# Swapping side chains in a minibinder for a Pedobacter transcriptional regulator

The target is a winged helix-turn-helix transcriptional regulator from Pedobacter.

Target sequence: MEKTRNTQCIKELMNLRDSFDALNGKWKLPVLQYLFNRQDELNGFRKIAQGIEGISDKMLAKELRELEENNLIQKLCCEVSHSSIRYQISEHGKTTIPLIRTLVEWGRMHREVATNIIKKPS

Starting binder: SDDEEELKKFLKELKRGLREYRRALREDPDLSEQQREGIEAMIFLIYFMIDKVSRFLDEEEREREEEERRRREQ

Here is the predicted structure of the unmutated complex.
């Protein structure tokens, strides 16, 4: 019986799923990196939309909502004027940056290996 | 179990996400270099997760089939 091992494996797979759900999407990594690099700035919606090439307003709103729901960014509001919402990366969100960079670097190295293999017909 | 069923759903989501990411890389001419790198990183993560989940589910099925076979032999 491998009941204990299967229970531990399931827990690890569920943790992996939670990580994937938190970061999945074409735009979540770019948004996180944008905010990480601009922690000293006031990052309103319009500024972020202009700073991330190609993202639509509808898509940015969706990505920001999902990132906030997973506590990877914080939405700051409370001003006299309307629409003075600002966004910043949270302490928890900062922990994803080294992970993302490691995955990107590994993917780049892997692509180089796969490209050399593809030159030989498979 | 409920956990195995959730993992099967996750596997389906992973395969769907893989298709969507591959389509974006192939068909979206407006992707920045940063976006392309992020999508490629997610694709590698998806392949890793598909492999891990698939192997776990296959092993669970194999163990159930083997246990069922032993019960029939008694």
């Amino acid at each position: 019986m491998e009941k204990t091992r299967n229970t531990q494996c399931i827990k690890e797979l569920m943790n992996l799923r939670d990580s994937f759900d938190a970061l999945n999407g074409k735009w979540k990594l770019p948004v996180l990196q944008y905010l990480f690099n601009r922690q000293d700035e006031l990052n309103g919606f319009r500024k972020i939309a202009q700073g991330i090439e190609g993202i639509s307003d509808k898509m940015l709103a969706k990505e920001l909502r999902e990132l906030e729901e997973n506590n990877l960014i914080q939405k700051l509001c409370c001003e006299v004027s309307h629409s003075s919402i600002r966004y910043q990366i949270s302490e928890h969100g900062k922990t994803t940056i080294p992970l993302i960079r490691t995955l990107v670097e590994w993917g780049r190295m892997h692509r180089e290996v796969a490209t050399n293999i593809i030159k030989k017909p498979s | 179990s409920d956990d195995e069923e959730e993992l099967k759903k996750f596997l389906k989501e992973l395969k769907r996400g893989l298709r969507e990411y591959r389509r974006a890389l192939r068909e979206d001419p407006d992707l920045s270099e940063q976006q392309r790198e992020g999508i490629e990183a997610m694709i590698f993560l998806i392949y890793f997760m598909i492999d891990k989940v698939s192997r776990f589910l296959d092993e669970e099925e194999r163990e159930r089939e083997e246990e069922e076979r032993r019960r029939r032999e008694q």

All structures and binding changes here are computed predictions, not measurements.

## E63->R

The starting binder has no reliable pose, so E63, in its second helix, has no assignable partners. Scoring E63->R suggests unchanged binding. The variant is equally hard to place, and the start remains the incumbent.

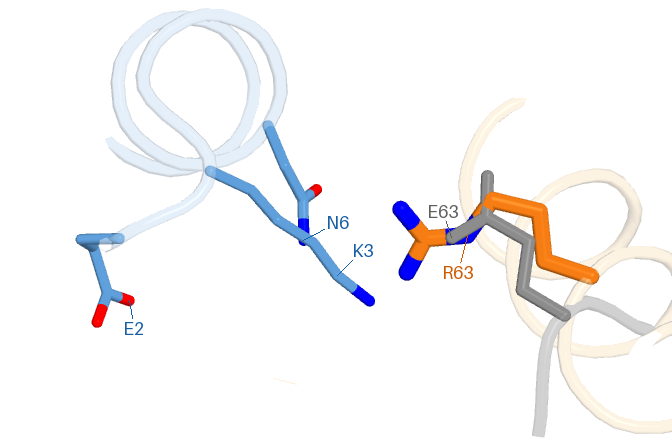
E63->R near target E2, K3 and N6, with the old side chain gray, the new orange and target residues blue. Throughout, dashed lines are the polar contacts of just the one model drawn; the text counts only contacts that most of the models share.

## F44->V

Binder F44, also in helix 2, likewise has no known contacts. Against the target, F44->V is predicted to perform on par with the incumbent. No dependable pose emerges, and the swap is dropped.

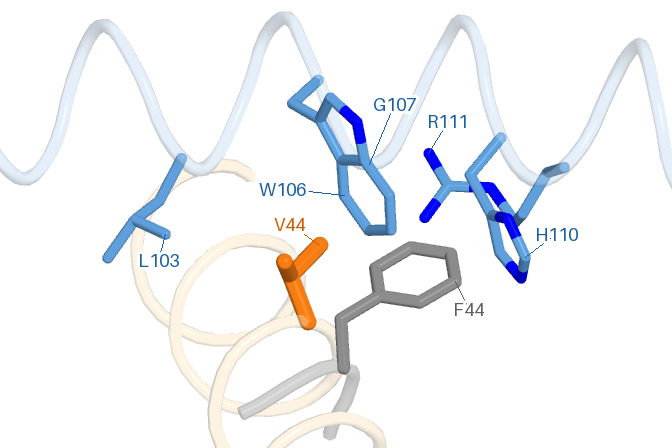
F44->V with target L103, W106, G107, H110 and R111.

## E63->G

This swap removes the side chain of the still unplaced binder E63. E63->G is predicted to be binding-neutral. The pose stays uncertain, and glutamate is kept.

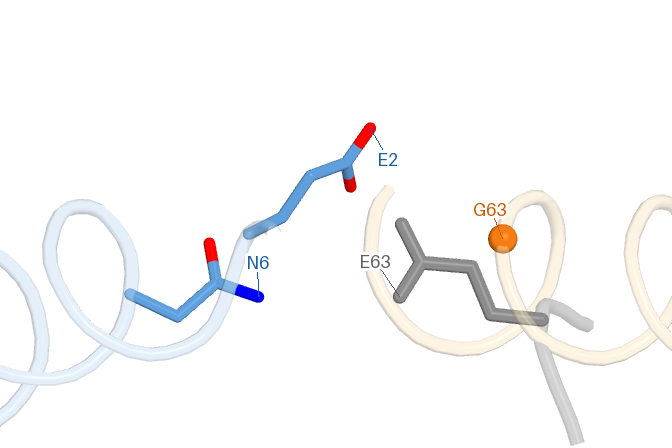
E63->G with target E2 and N6.

## Q34->L/Q35->I/I46->S/F56->W

Four helix 2 residues change, none with established contacts. Carrying these swaps, the binder is predicted to bind better, and it becomes the incumbent.

A credible pose appears. Binder L34 rests on target P30 and Q33, I35 on target K26, W27 and I52, and W56 on target N6, I10 and L13, while S46 grazes target F20. Added nonpolar surface may anchor the helix at two distant points, but no single swap can take the credit.

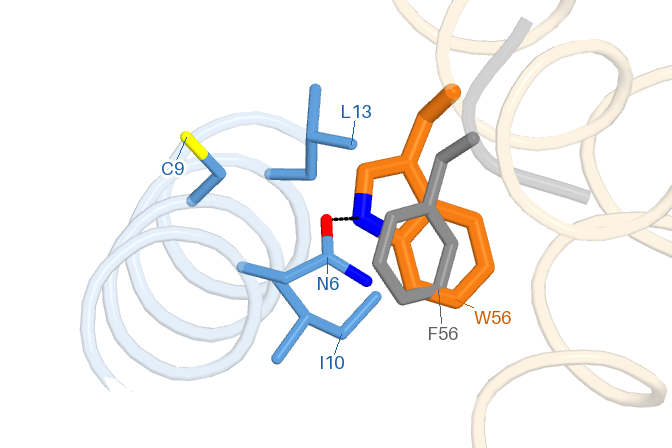
F56->W with target N6, C9, I10 and L13.

## E6->I/L7->V/A41->V/S46->K

In binder helix 1, E6 forms a salt bridge with target R17, and L7 lies against target I10 and M14. In helix 2, A41 brushes target L29, I100 and V104, and S46 brushes target F20.

Predicted affinity falls far below the incumbent's, and the set is dropped. The pose becomes unreliable. The lost salt bridge, shorter residue 7 or crowding at 41 and 46 could each contribute.

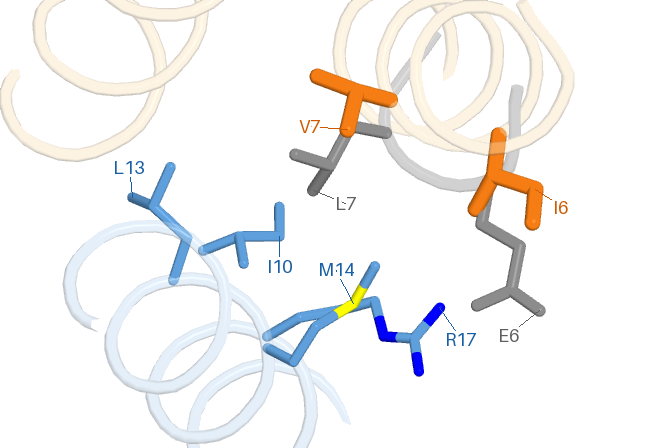
E6->I and L7->V laid onto the incumbent's pose, with target I10, L13, M14 and R17.

## M42->Y

Binder M42, in helix 2, nestles among target F20, L23, N24 and L29. Scoring M42->Y suggests much poorer binding, so methionine stays. No trustworthy pose remains. Flexible methionine probably follows contours that a broad, rigid ring cannot.

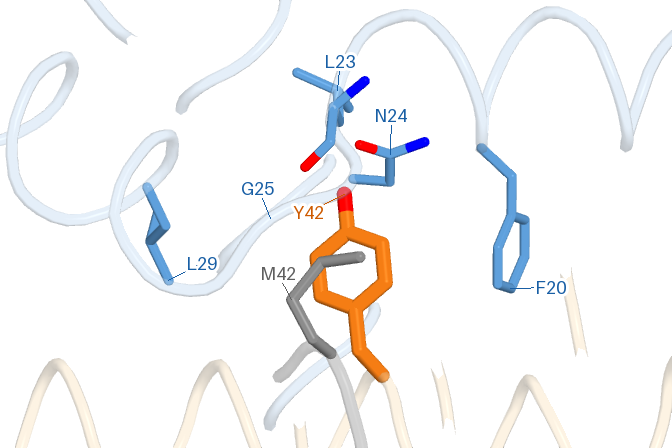
M42->Y with target F20, L23, N24, G25 and L29.

## F44->V

With the incumbent now docked, binder F44 lies against target G107 and R111. This time F44->V is predicted to perform far better, and it is carried forward.

V44 contacts target L103 and W106, and binder A41 also reaches target L103. The smaller side chain likely lets the helix settle closer to this nonpolar patch. The same swap looked neutral earlier, so a useful change can stay hidden until the rest of the interface holds.

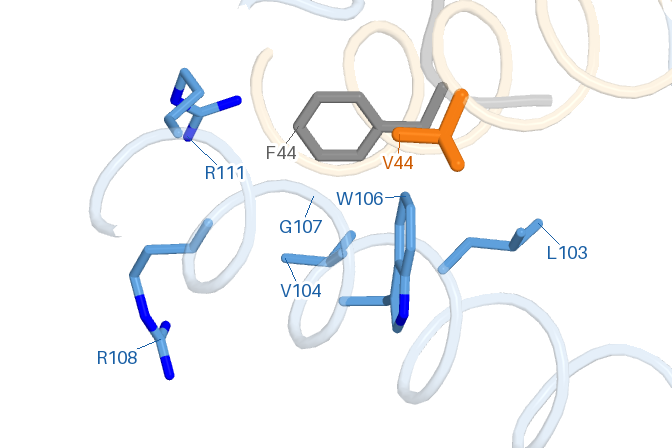
F44->V with target L103, V104, W106, G107, R108 and R111.

## E59->H

Binder E59, in helix 2, touches target T4. E59->H is predicted to be binding-neutral and is not kept. H59 only skims target N6, suggesting a peripheral position. Binder E37 and E40 gain salt bridges with target R108, to no evident benefit.

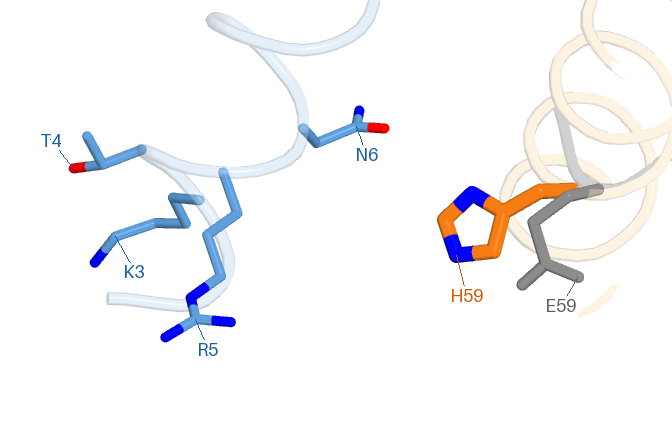
E59->H with target K3, T4, R5 and N6.

## L34->D

Binder L34 covers target P30 and Q33. Carrying L34->D, the binder is expected to bind worse, so leucine stays. D34 hardly reaches either partner. A short, charged side chain is probably a poor cover for proline's nonpolar ring.

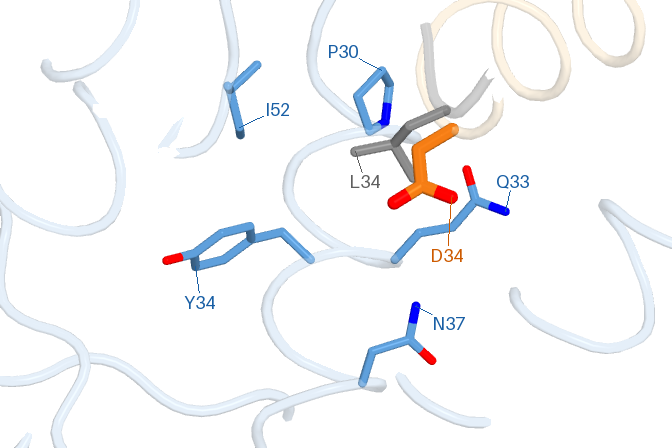
L34->D with target P30, Q33, Y34, N37 and I52.

## L14->A

Binder L14, in helix 1, leans on target F20. Predicted affinity improves with L14->A, and this design becomes the incumbent.

A14 has no lasting target contact, but binder E6 gains contact with target M14, and binder E33 and E40 form salt bridges with target R108. Removing bulk may let the whole binder seat better, although the contacts alone do not establish why.

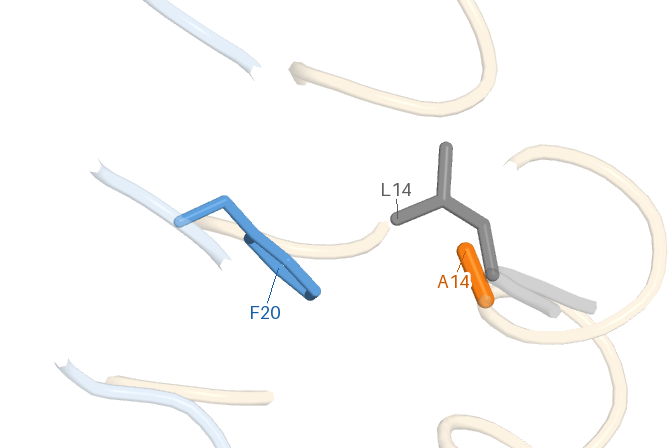
L14->A with target F20.

## L7->F

Binder L7 now fits against target I10, L13 and M14. Scoring L7->F suggests much poorer binding, and the swap is dropped. The model no longer places the binder with confidence. Phenylalanine is also hydrophobic, so shape is the likely problem: this patch seems to suit leucine specifically.

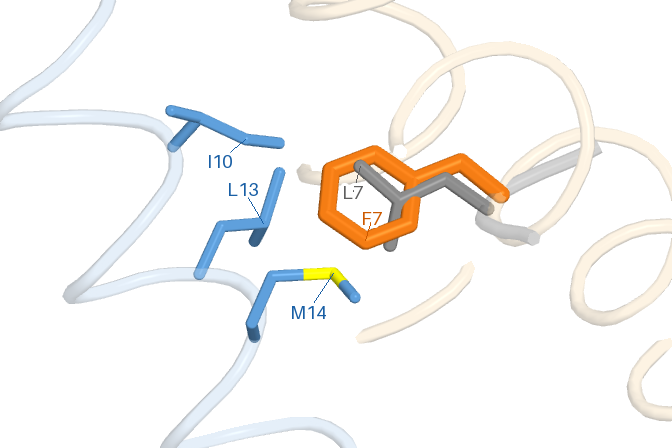
L7->F laid onto the incumbent's pose, with target I10, L13 and M14.

## E63->R

In the docked incumbent, binder E63 just reaches target E2. E63->R is again predicted to perform on par, and the incumbent stands. R63 forms a salt bridge with target E2 and a hydrogen bond to target N6. At an exposed edge, such bonds may do little more than replace interactions with water.

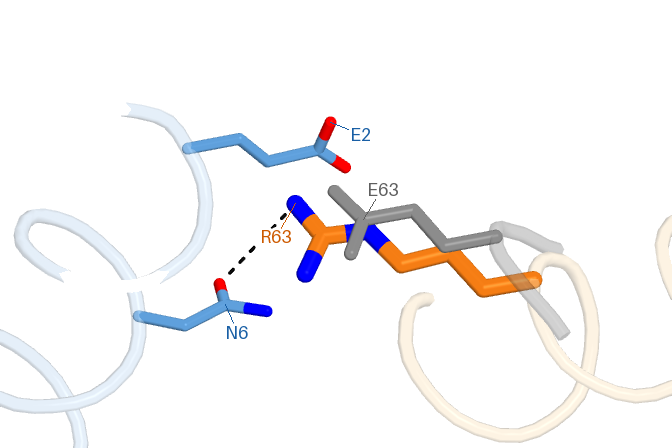
E63->R with target E2 and N6.

## E13->R

Binder E13, in helix 1, has no persistent target partner. E13->R is predicted to be binding-neutral and is left behind.

R13 pairs with target D21 but approaches the positive target R17, so attraction and repulsion may cancel. Meanwhile, binder K52 gains contact with target L13, and binder M49 loses target R17.

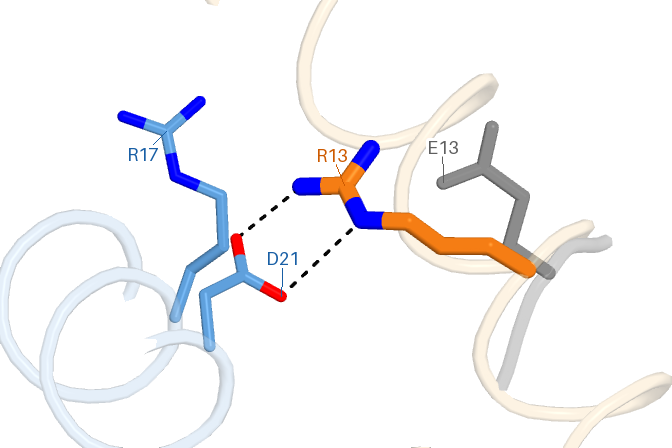
E13->R with target R17 and D21.

## E33->V/L34->Y/G38->D/E63->L

All four sit in binder helix 2. E33 pairs with target R108, L34 covers target P30 and Q33, G38 lightly touches target L29 and P30, and E63 grazes target E2. Carrying these swaps, the binder is predicted to bind worse, and none is kept.

V33 loses the salt bridge, and L63 only brushes target N6. Binder Y34 keeps leucine's partners and hydrogen-bonds to target Q33 and the backbone of target Y34. Binder D38 presses on target L29 and P30 and also bonds to Q33.

Other contacts shift: binder E40 trades target R108 for R111, A41 loses target I100, and V44 loses target L103. Extra bulk may displace the helix despite the new bonds, but the swaps cannot be judged separately.

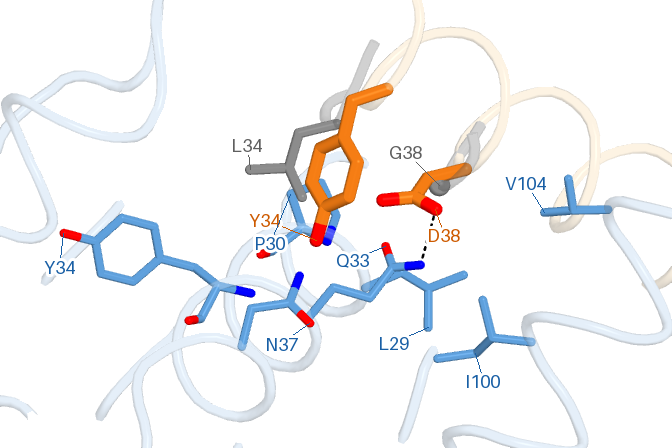
L34->Y and G38->D with target L29, P30, Q33, Y34, N37, I100 and V104.

## E37->V

Binder E37, in helix 2, rests against target V104. Predicted affinity is retained with E37->V, and the incumbent stays. V37 makes only glancing contact with target Q33, I100 and V104. Both salt bridges to target R108, from binder E33 and E40, disappear, which suggests they are not essential.

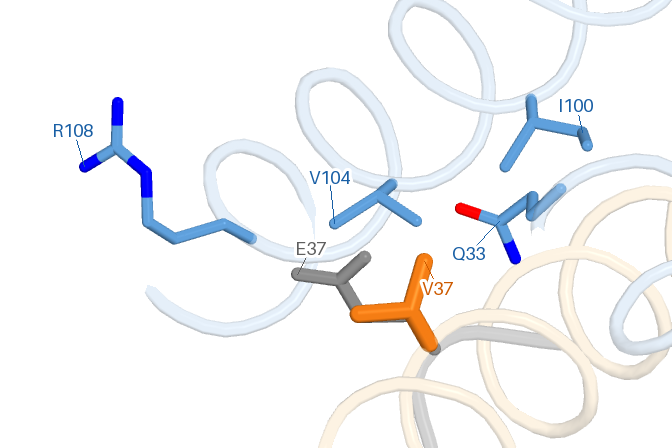
E37->V with target Q33, I100, V104 and R108.

## D3->S/Y21->N/L34->P/M42->A

In binder helix 1, D3 touches target I10 and M14, while Y21 lies on target G25 and hydrogen-bonds to its backbone and to target N24. In helix 2, L34 covers target P30 and Q33, and M42 sits among target F20, L23, N24 and L29.

Scoring this set suggests much poorer binding, so it is discarded. No reliable pose survives. Three side chains shrink and proline may distort helix 2, so several causes are plausible.

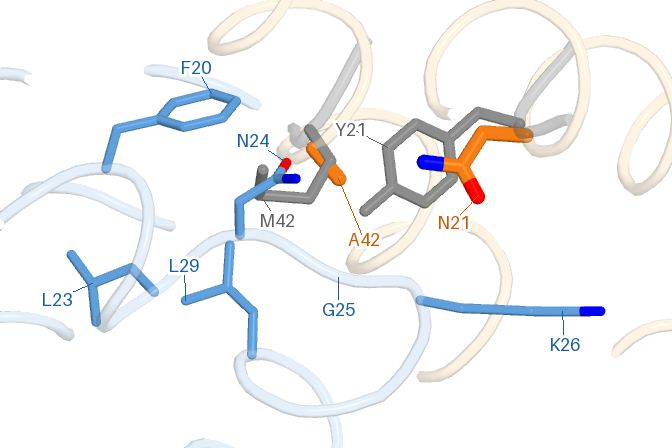
M42->A and Y21->N with target F20, L23, N24, G25, K26 and L29.

## F10->L

Binder F10, in helix 1, spans target R17, F20 and D21. F10->L is predicted to perform far worse than the incumbent, so phenylalanine stays.

L10 keeps target R17 and F20 but misses D21, which now lies near the like-charged binder E13. Binder A14 gains target F20, while S46 loses it, M49 loses target R17 and E40 loses target R108. The flat ring probably both fills this site and holds its neighbors in position.

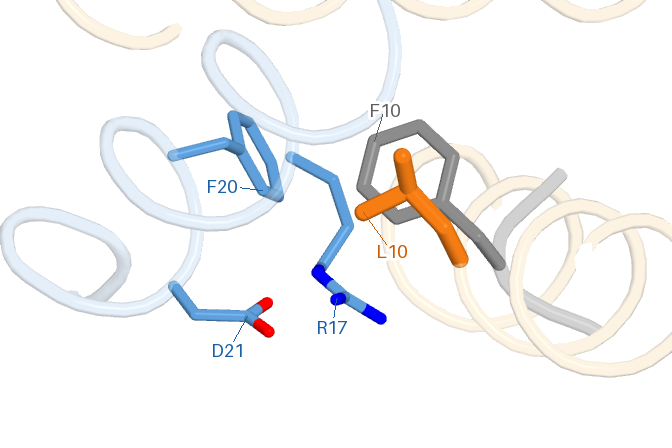
F10->L with target R17, F20 and D21.

## L34->H

Binder L34 still covers target P30 and Q33. L34->H is predicted to be a large loss for binding and is not adopted.

H34 touches only target Q33. Binder A41 loses target I100, E40 moves from target R108 to R111, and E37 picks up R108. As with aspartate, weaker nonpolar contact with target P30 is a likely cause.

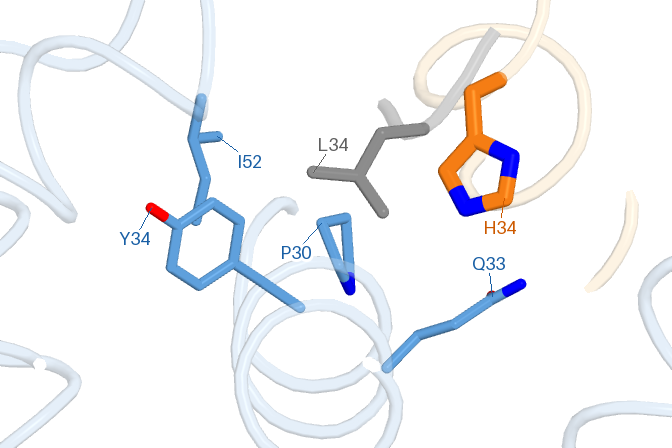
L34->H with target P30, Q33, Y34 and I52.

## What this target wants from a binder

The best design carries L14->A/Q34->L/Q35->I/F44->V/I46->S/F56->W. It has a confidently modelled interface and is predicted to bind far better than the start.

Final binder: SDDEEELKKFLKEAKRGLREYRRALREDPDLSELIREGIEAMIVLSYFMIDKVSRWLDEEEREREEEERRRREQ

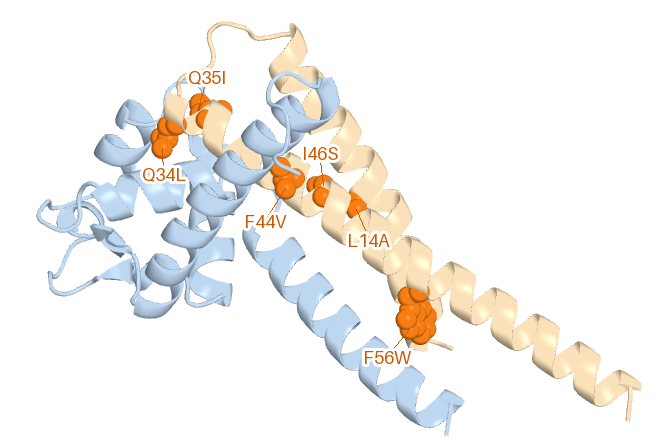
The final complex, with the target pale blue, the binder pale orange and side chains that differ from the start as orange spheres.

The predictions favor closely fitted, mostly nonpolar contacts from both binder helices. Single swaps give the clearest evidence: leucine at 7 against target I10, L13 and M14, phenylalanine at 10 and flexible methionine at 42 around target F20, and leucine at 34 over target P30. Small side chains are preferred at binder 14 and 44, with alanine at the first and valine, facing target L103, at the second.

Binder Y21, I35, S46, M49 and W56 also contact the target, though none is tested alone. Binder 13, 37, 59 and 63 tolerate the swaps tried, and extra salt bridges do not reliably help.

The predictions argue against aromatic rings at binder 7, 42 and 44, against trading the ring at 10 for leucine, and against polar or charged replacements at 34. For this target, they reward a side chain's fit more consistently than its size or added polar bonds.